Designing a nanobody against a MoaD/ThiS family protein

The target is a MoaD/ThiS family protein from Thermoprotei: MTLIKFYGYYREKIGENSIEVRGAYTLQELLEKLKEELKEKKEILFEDGKLKRNILLAVNDDLVSLDNIAEVYISDKDTVSIMPLPSGG

Starting nanobody, numbered sequentially along its chain: QVQLQESGGGLVQAGGSLRLSCTVSGRTSGVLTMGWFRQAAGKGREFVAAMFVLLNQGYHTDSVKGRFTISKDSAKNTMYLQMNSLKPEDTAVYYCAHIDDVKPEIGPSDVDNWGQGTQVTVSS

This is the structural model for those sequences.
Amino acid sequence: MTLIKFYGYYREKIGENSIEVRGAYTLQELLEKLKEELKEKKEILFEDGKLKRNILLAVNDDLVSLDNIAEVYISDKDTVSIMPLPSGG
Amino acid sequence: QVQLQESGGGLVQAGGSLRLSCTVSGRTSGVLTMGWFRQAAGKGREFVAAMFVLLNQGYHTDSVKGRFTISKDSAKNTMYLQMNSLKPEDTAVYYCAHIDDVKPEIGPSDVDNWGQGTQVTVSS
Repeated sequence: MTLIKFYGYYREKIGENSIEVRGAYTLQELLEKLKEELKEKKEILFEDGKLKRNILLAVNDDLVSLDNIAEVYISDKDTVSIMPLPSGG
Repeated sequence: QVQLQESGGGLVQAGGSLRLSCTVSGRTSGVLTMGWFRQAAGKGREFVAAMFVLLNQGYHTDSVKGRFTISKDSAKNTMYLQMNSLKPEDTAVYYCAHIDDVKPEIGPSDVDNWGQGTQVTVSS
């Protein structure tokens, strides 16, 4: 299972520190499964079916561009982190 | 399991400088916040500075902004607080803090692990 961890605002709004997801090979697939898991809370992370543009996304300790998610492969050893932008603003 | 050890405190004249160090041991990911808090005699612990470690991006409380700089050396698992233009009001025990979260405002209740503290005394 791939672990998805939430931070800051997203942790507070979702009400969970993390969610485990199975059966995804790409980050895009993982995020689609996450959307299904969140049900009505998906609006916290998604807008018009896409991840909100102000989210910072990392696989393990590596930041990932939101434009690249279909090209990022993941495994059951990976942790995907969903973070707010620092310093808001 | 995460352990924090501060060093670099001491006695310094107003206007002087000190660099505090915090060495981290134990298992940590790069997605976390490290920070410094301080406690003056008779007061609670107050936020001084923090860093989003993955982004290597620091932020500071208003009273130290421009005078203090938080930084890290990932090769040594060490975080630093460079303190310049020190004032008597900066006198306190300084605590290194580890927070398993990434958010722009942190207080003492957000801290998951504390160091033992290092005394900084600024004479007038």

All structures and binding outcomes here are computational estimates, and none has been measured.

Q: Binder Gln57 rests against target Pro86, and binder Pro104 grazes target Ser87. Would Q57Y with P104T make a stronger or a weaker candidate?

A: Weaker, by prediction, so the starting design remains the incumbent, the best so far. Tyr57 still meets Pro86, and Thr104 only brushes Pro86 and Ser87. These similar contacts do not explain the decline.

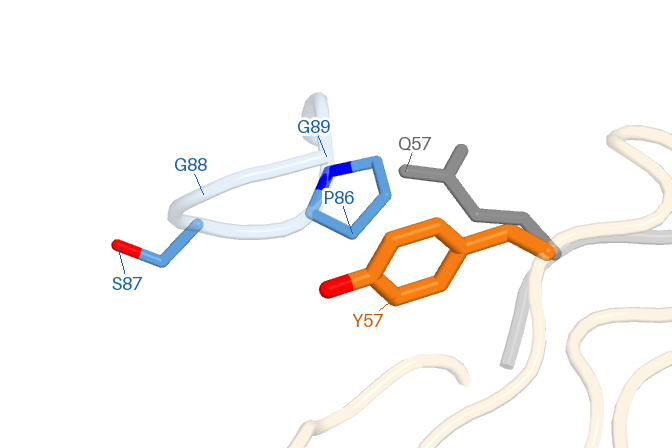
Q57Y is shown near target Pro86 and Ser87, with the old side chain gray, the new one orange and target residues blue. Dashes in these pictures mark polar contacts in a single prediction; the text counts only contacts that most of the models share.

Q: Binder Gly30 hydrogen-bonds to target Asp61, while Val31 contacts target Tyr7, Ser81 and Met83, Phe52 target Pro86, and Asp100 target Lys5 and Arg11. Are G30F, V31P, F52S and D100N a gain or a loss?

A: A large predicted loss, with no reliable placement on the target. Removing an aromatic ring and a charge while stiffening CDR1 may disturb several contacts at once.

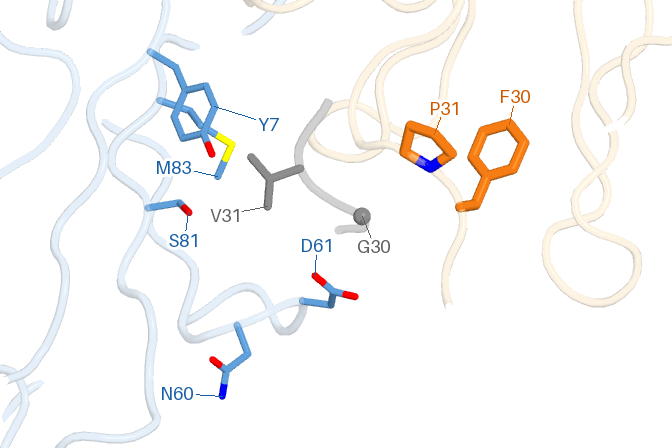
V31P and G30F are overlaid on the earlier pose near target Tyr7, Asp61 and Met83.

Q: Binder Gly30 and Phe52 meet target Asp61 and Pro86 respectively, and Val102 contacts target Tyr7, Gly8 and Met83. Do G30P, F52D and V102P make a better or a worse binder?

A: A far worse one is predicted, and its pose is uncertain. Proline restricts the backbone and cannot donate a hydrogen bond, which plausibly hurts where the old residues bond through their backbones.

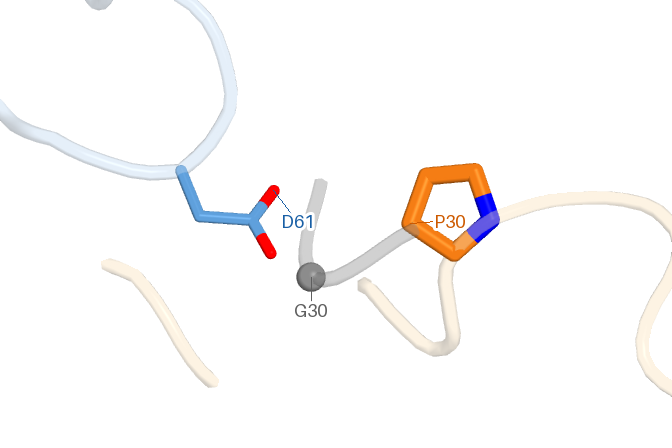
G30P is overlaid on the earlier pose beside target Asp61.

Q: Binder Gly30 bonds through its backbone to target Asp61, and Val31 lies against target Tyr7, Ser81 and Met83. How would G30H and V31M change engagement?

A: They weaken modelled engagement. His30 adds a hydrogen bond and packing with Asp61, but Met31 finds no lasting contact. That patch may suit compact valine better than a long, flexible chain.

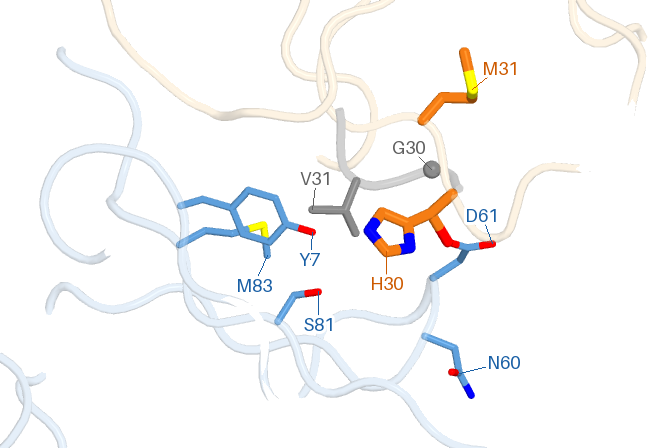
G30H and V31M are shown with target Tyr7, Asp61, Ser81 and Met83.

Q: Binder Pro104 skims target Ser87, while binder Gly58, Pro108 and Asp112 lack stable target contacts. Do G58T, P104S, P108E and D112L give the target a stronger partner?

A: No, a weaker one is predicted. None of the new residues holds the target. Binder Val31 loses its packing with target Ser81, as does Asp101 with target Arg11, suggesting an indirect effect on loop shape.

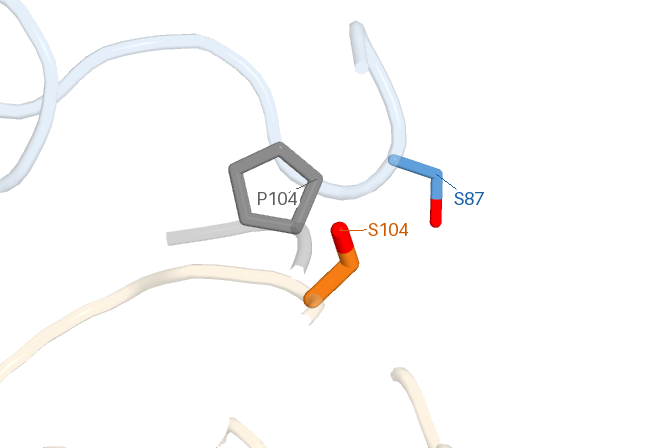
P104S is shown beside target Ser87.

Q: Binder Asp100 and Asp101 form salt bridges with target Lys5 and Arg11 respectively, while binder Ser29 and Lys103 make only glancing contact. Would S29T, D100E, D101T and K103R make a stronger or a weaker candidate?

A: Much weaker, by prediction, with no dependable pose. Threonine cannot replace the charge facing Arg11, and the longer glutamate may misplace its own.

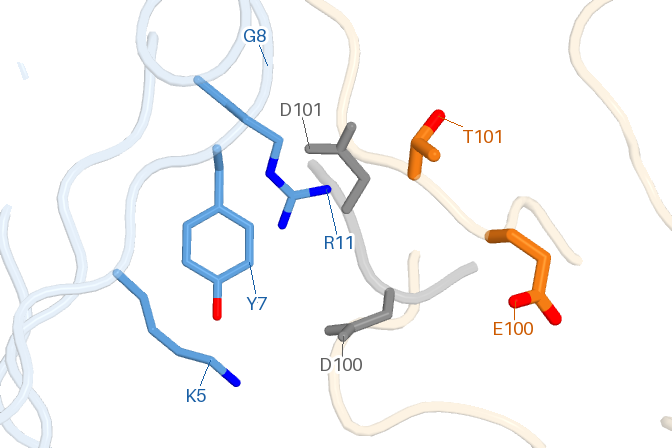
D101T and D100E are shown with target Lys5, Gly8 and Arg11.

Q: Binder Phe52 and Gln57 both lean on target Pro86, and Pro104 grazes target Ser87. Are F52W, Q57Y and P104T a gain or a loss?

A: A predicted gain, and all three enter the incumbent. Trp52 spans target Pro84, Leu85 and Pro86, while binder Tyr57 and Thr104 also press against Pro86. Only F52W separates this variant from the weaker one of the first round, so tryptophan earns the credit in this setting. Its larger ring system probably covers the nonpolar stretch more fully.

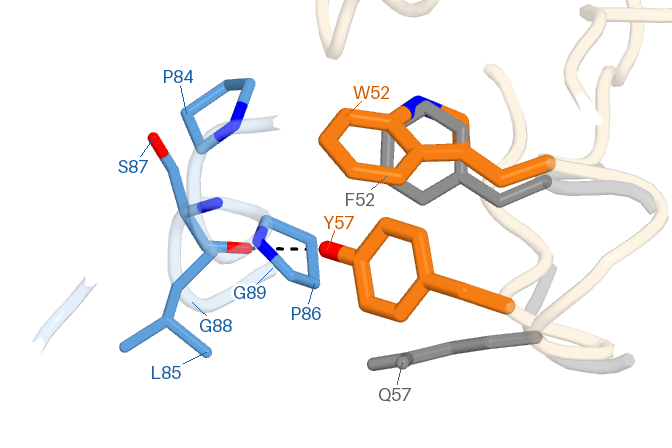
F52W and Q57Y are shown along target Pro84 through Gly89.

Q: Binder Tyr57 sits against target Pro86, and binder Lys103 now has no persistent contact. Do Y57T and K103Y make a better or a worse binder?

A: A much worse one, as computed. Neither new residue settles on the target, and binder Thr104 also loses its packing with Pro86. The ring at 57 may help organize that edge of the interface.

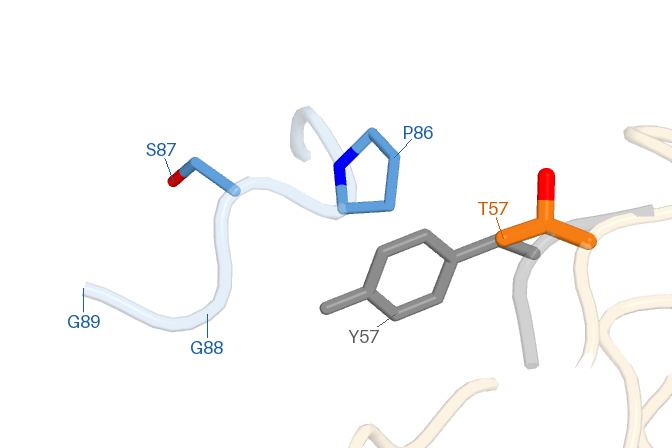
Y57T is shown near target Pro86 through Gly89.

Q: Binder Ser29 brushes target Tyr7 and Asp61, while Asp101 pairs with target Arg11 and bonds to the backbone of target Gly8. How would S29Y and D101W change engagement?

A: They sharply weaken predicted engagement, leaving the pose unresolved. Bulky, neutral tryptophan cannot form the salt bridge, a likely cause, though Tyr29 may contribute.

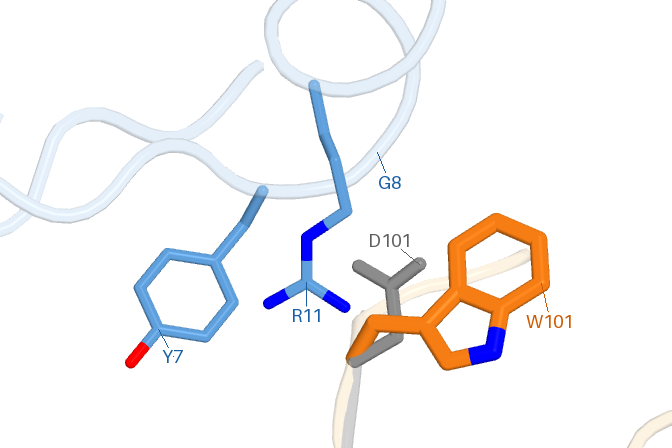
D101W is overlaid on the earlier pose near target Tyr7, Gly8 and Arg11.

Q: Binder Trp52 covers target Pro84 through Pro86, Tyr57 meets target Pro86, and binder Asn56 has no regular contact. Do W52F, N56G and Y57T give the target a stronger partner?

A: No, a weaker one is expected. Phe52 reaches target Met83 and Pro86 but misses Pro84 and Leu85, and Thr57 holds nothing. Smaller side chains seem to leave this stretch poorly covered.

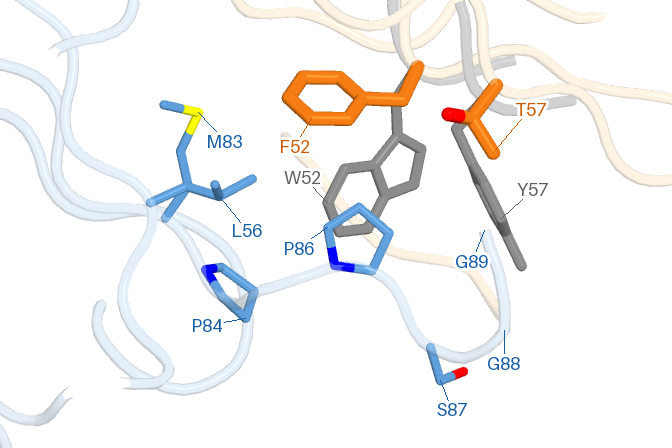
W52F and Y57T are shown with target Met83, Pro84 and Pro86.

Q: Binder Gly30 offers target Asp61 only a backbone hydrogen bond, and Leu55 nestles against target Leu56, Leu63 and Pro86. Would G30Y with L55I make a stronger or a weaker candidate?

A: Stronger, by prediction, and both are carried forward. Tyr30 keeps the bond and adds packing against Asp61, Ile55 keeps the same nonpolar partners, and binder Val102 regains contact with target Met83. A closer fit is plausible, but neither substitution is tested alone.

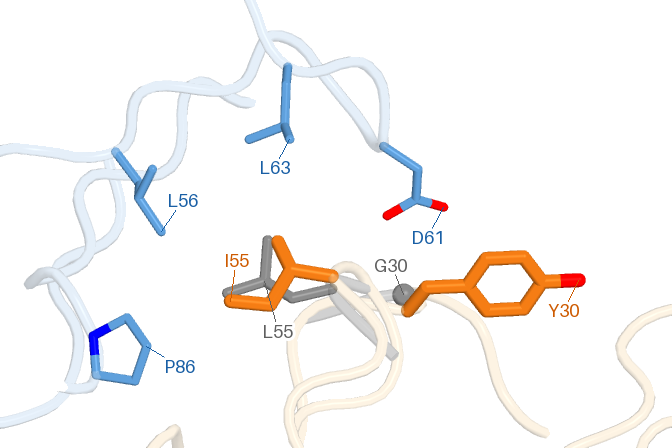
L55I and G30Y are shown with target Leu56, Asp61, Leu63 and Pro86.

Q: Binder Tyr30 lies against target Asp61, while binder Asn56, Gly58 and Ile99 lack lasting contacts. Are Y30S, N56G, G58T and I99V a gain or a loss?

A: A computed gain, and all four join the incumbent. Ser30 retains the backbone bond and adds another hydrogen bond to Asp61, whose carboxylate probably suits a small hydroxyl group. The other three still make no firm contact but could help indirectly.

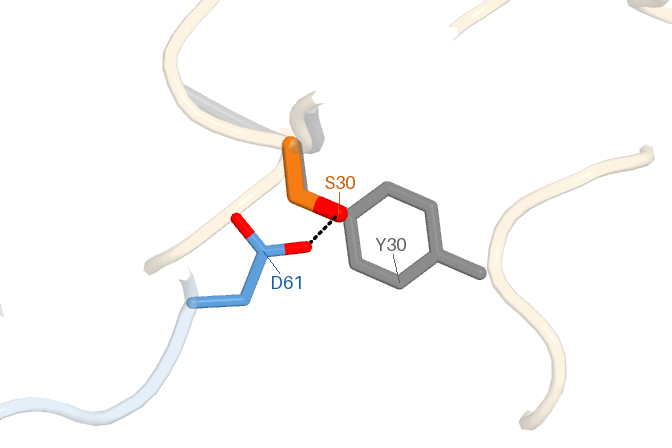
Y30S is shown beside target Asp61.

Q: Binder Leu54 contacts target Asp61, Leu63 and Met83, Asp100 makes a backbone hydrogen bond to target Arg11, and Val102 meets target Met83. Do L54N, D100A and V102G make a better or a worse binder?

A: A far worse one is predicted, and the pose moves. Asn54 only skims Asp61, Ala100 disengages, and Gly102 has just a backbone bond with target Gly8. Binder Ser30 also loses its bonds to Asp61. Stripping nonpolar side chains from around Met83 may let the nanobody slide.

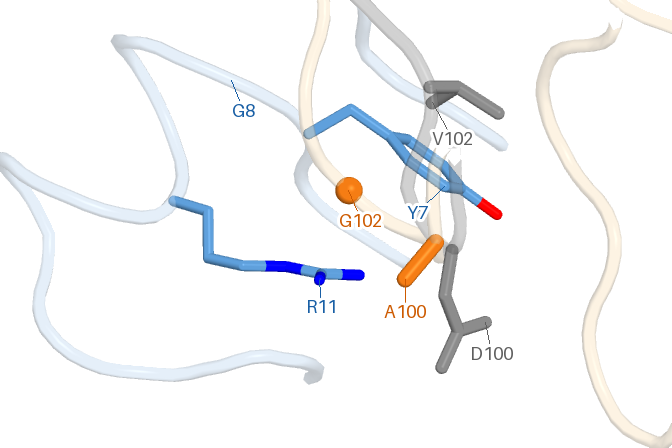
V102G and D100A are shown near target Tyr7, Gly8 and Arg11, with the old binder overlaid on the new pose.

Q: Binder Trp52, Ile55 and Tyr57 surround target Pro86, while binder Gly107 has no stable contact. How would W52N, I55L, Y57Q and G107K change engagement?

A: They greatly weaken modelled engagement. Asn52 and Lys107 hold nothing, Leu55 misses target Leu63, and Gln57 still meets Pro86. Losing tryptophan's broad surface is a likely cause, although the substitutions cannot be separated.

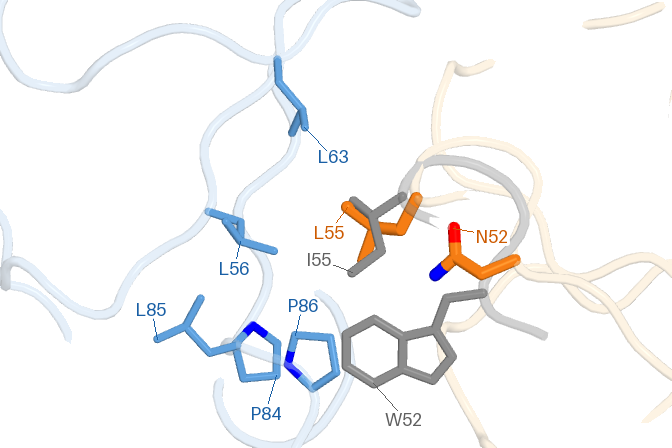
I55L and W52N are shown with target Leu56, Leu63 and Pro84 through Pro86.

Q: Binder Ser30 bonds to target Asp61, Leu54 touches target Asp61, Leu63 and Met83, and Asp101 holds target Gly8 and Arg11. Do S30T, L54Y and D101N give the target a stronger partner?

A: No, a far weaker one is predicted. Thr30 hardly reaches Asp61, and Tyr54 keeps only Met83. Asn101 preserves the Gly8 bond but loses Arg11, suggesting that this contact needs aspartate's charge as well as its shape.

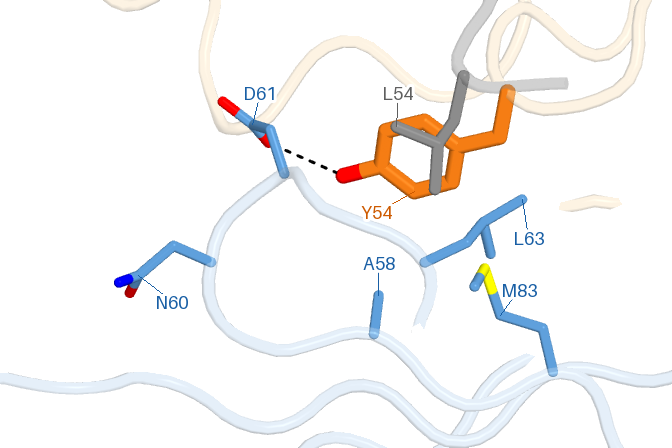
L54Y is shown with target Asp61, Leu63 and Met83.

Q: Binder Ser29 grazes target Asp61 and Ser30 bonds to it, while binder Asp100 and Asp101 engage target Arg11. Would S29D, S30G, D100E and D101G make a stronger or a weaker candidate?

A: Much weaker, as computed, and no trustworthy pose emerges. The glycines remove a bonding hydroxyl and a salt-bridging carboxylate, and Asp29 may repel Asp61.

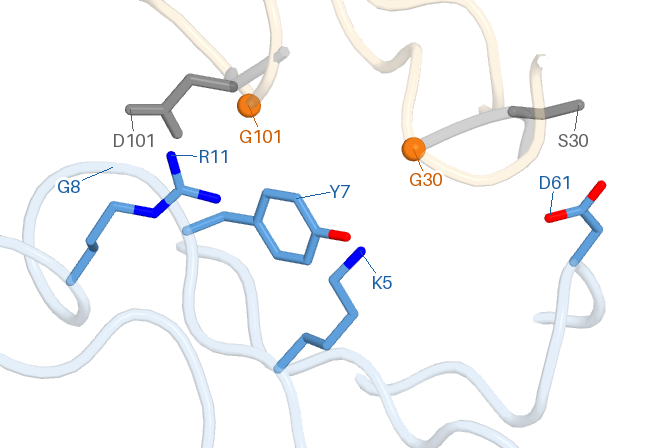
D101G and S30G are overlaid on the earlier pose near target Gly8, Arg11 and Asp61.

Q: Binder Ser29 brushes target Asp61, Tyr57 rests on target Pro86, and Asp101 holds target Gly8 and Arg11. Are S29E, Y57F and D101S a gain or a loss?

A: A large predicted loss, with the placement left in doubt. Phenylalanine preserves the ring at 57, so suspicion falls more on the missing charge at 101 or the new acid near Asp61.

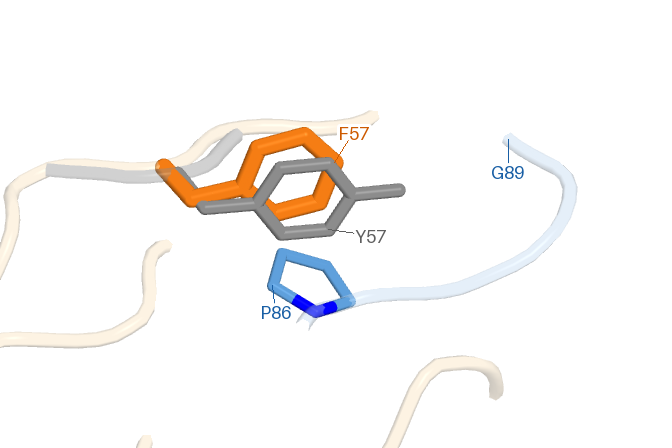
Y57F is overlaid on the earlier pose near target Pro86 and Gly89.

Q: Binder Ser29 skims target Asp61, Ser30 bonds to it, and Val31 fits against target Tyr7, Ser81 and Met83. Do S29Y, S30N and V31D make a better or a worse binder?

A: A much worse one is expected. Tyr29 finds no partner, and Asn30 touches Asp61 without bonding. Asp31 trades valine's packing for hydrogen bonds to Tyr7 and Ser81, which may not repay the cost of taking a charge out of water.

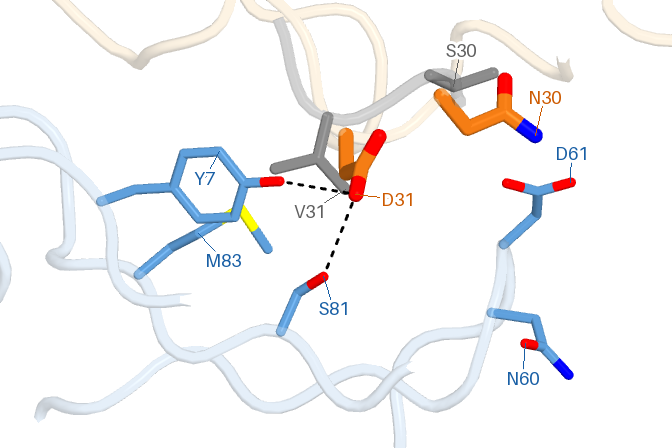
V31D and S30N are shown with target Tyr7, Asp61, Ser81 and Met83.

The best design comes from the twelfth round and carries G30S, F52W, L55I, N56G, Q57Y, G58T, I99V and P104T. Its interface is confidently modelled, and it is predicted to bind far better than the starting nanobody.

Final sequence: QVQLQESGGGLVQAGGSLRLSCTVSGRTSSVLTMGWFRQAAGKGREFVAAMWVLIGYTYHTDSVKGRFTISKDSAKNTMYLQMNSLKPEDTAVYYCAHVDDVKTEIGPSDVDNWGQGTQVTVSS

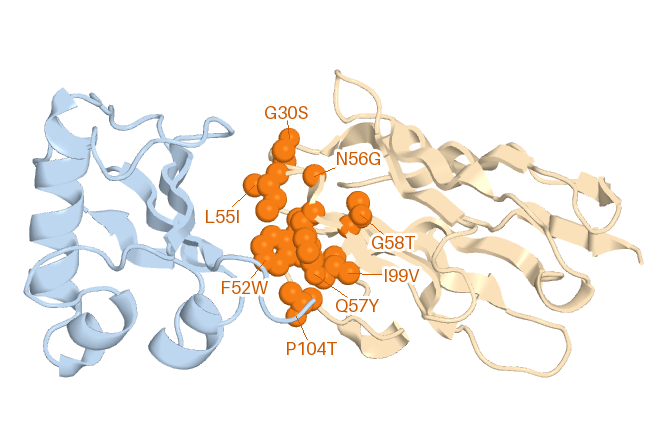
The final complex shows the target in pale blue and the binder in pale orange, with side chains that differ from the start as orange spheres.

The predictions favor broad nonpolar cover of target Pro84 through Pro86. Tryptophan at binder position 52 has the clearest support, accompanied by Tyr57 and Thr104. They also favor aliphatic side chains nearby: Val31 against target Tyr7, Ser81 and Met83, Leu54 and Ile55 around target Leu63, and Val102 against target Met83.

Among polar contacts, they favor Asp101 facing target Arg11 and Gly8, with Asp100 beside it. Position 30 accepts several residues that keep the backbone bond to target Asp61, and the best design uses serine, which bonds through its side chain too.

They argue against neutralizing position 101, shrinking 52, replacing either interface valine, or putting proline in the contact loops. Those substitutions always come with others, so these warnings rest on recurring patterns rather than isolated tests.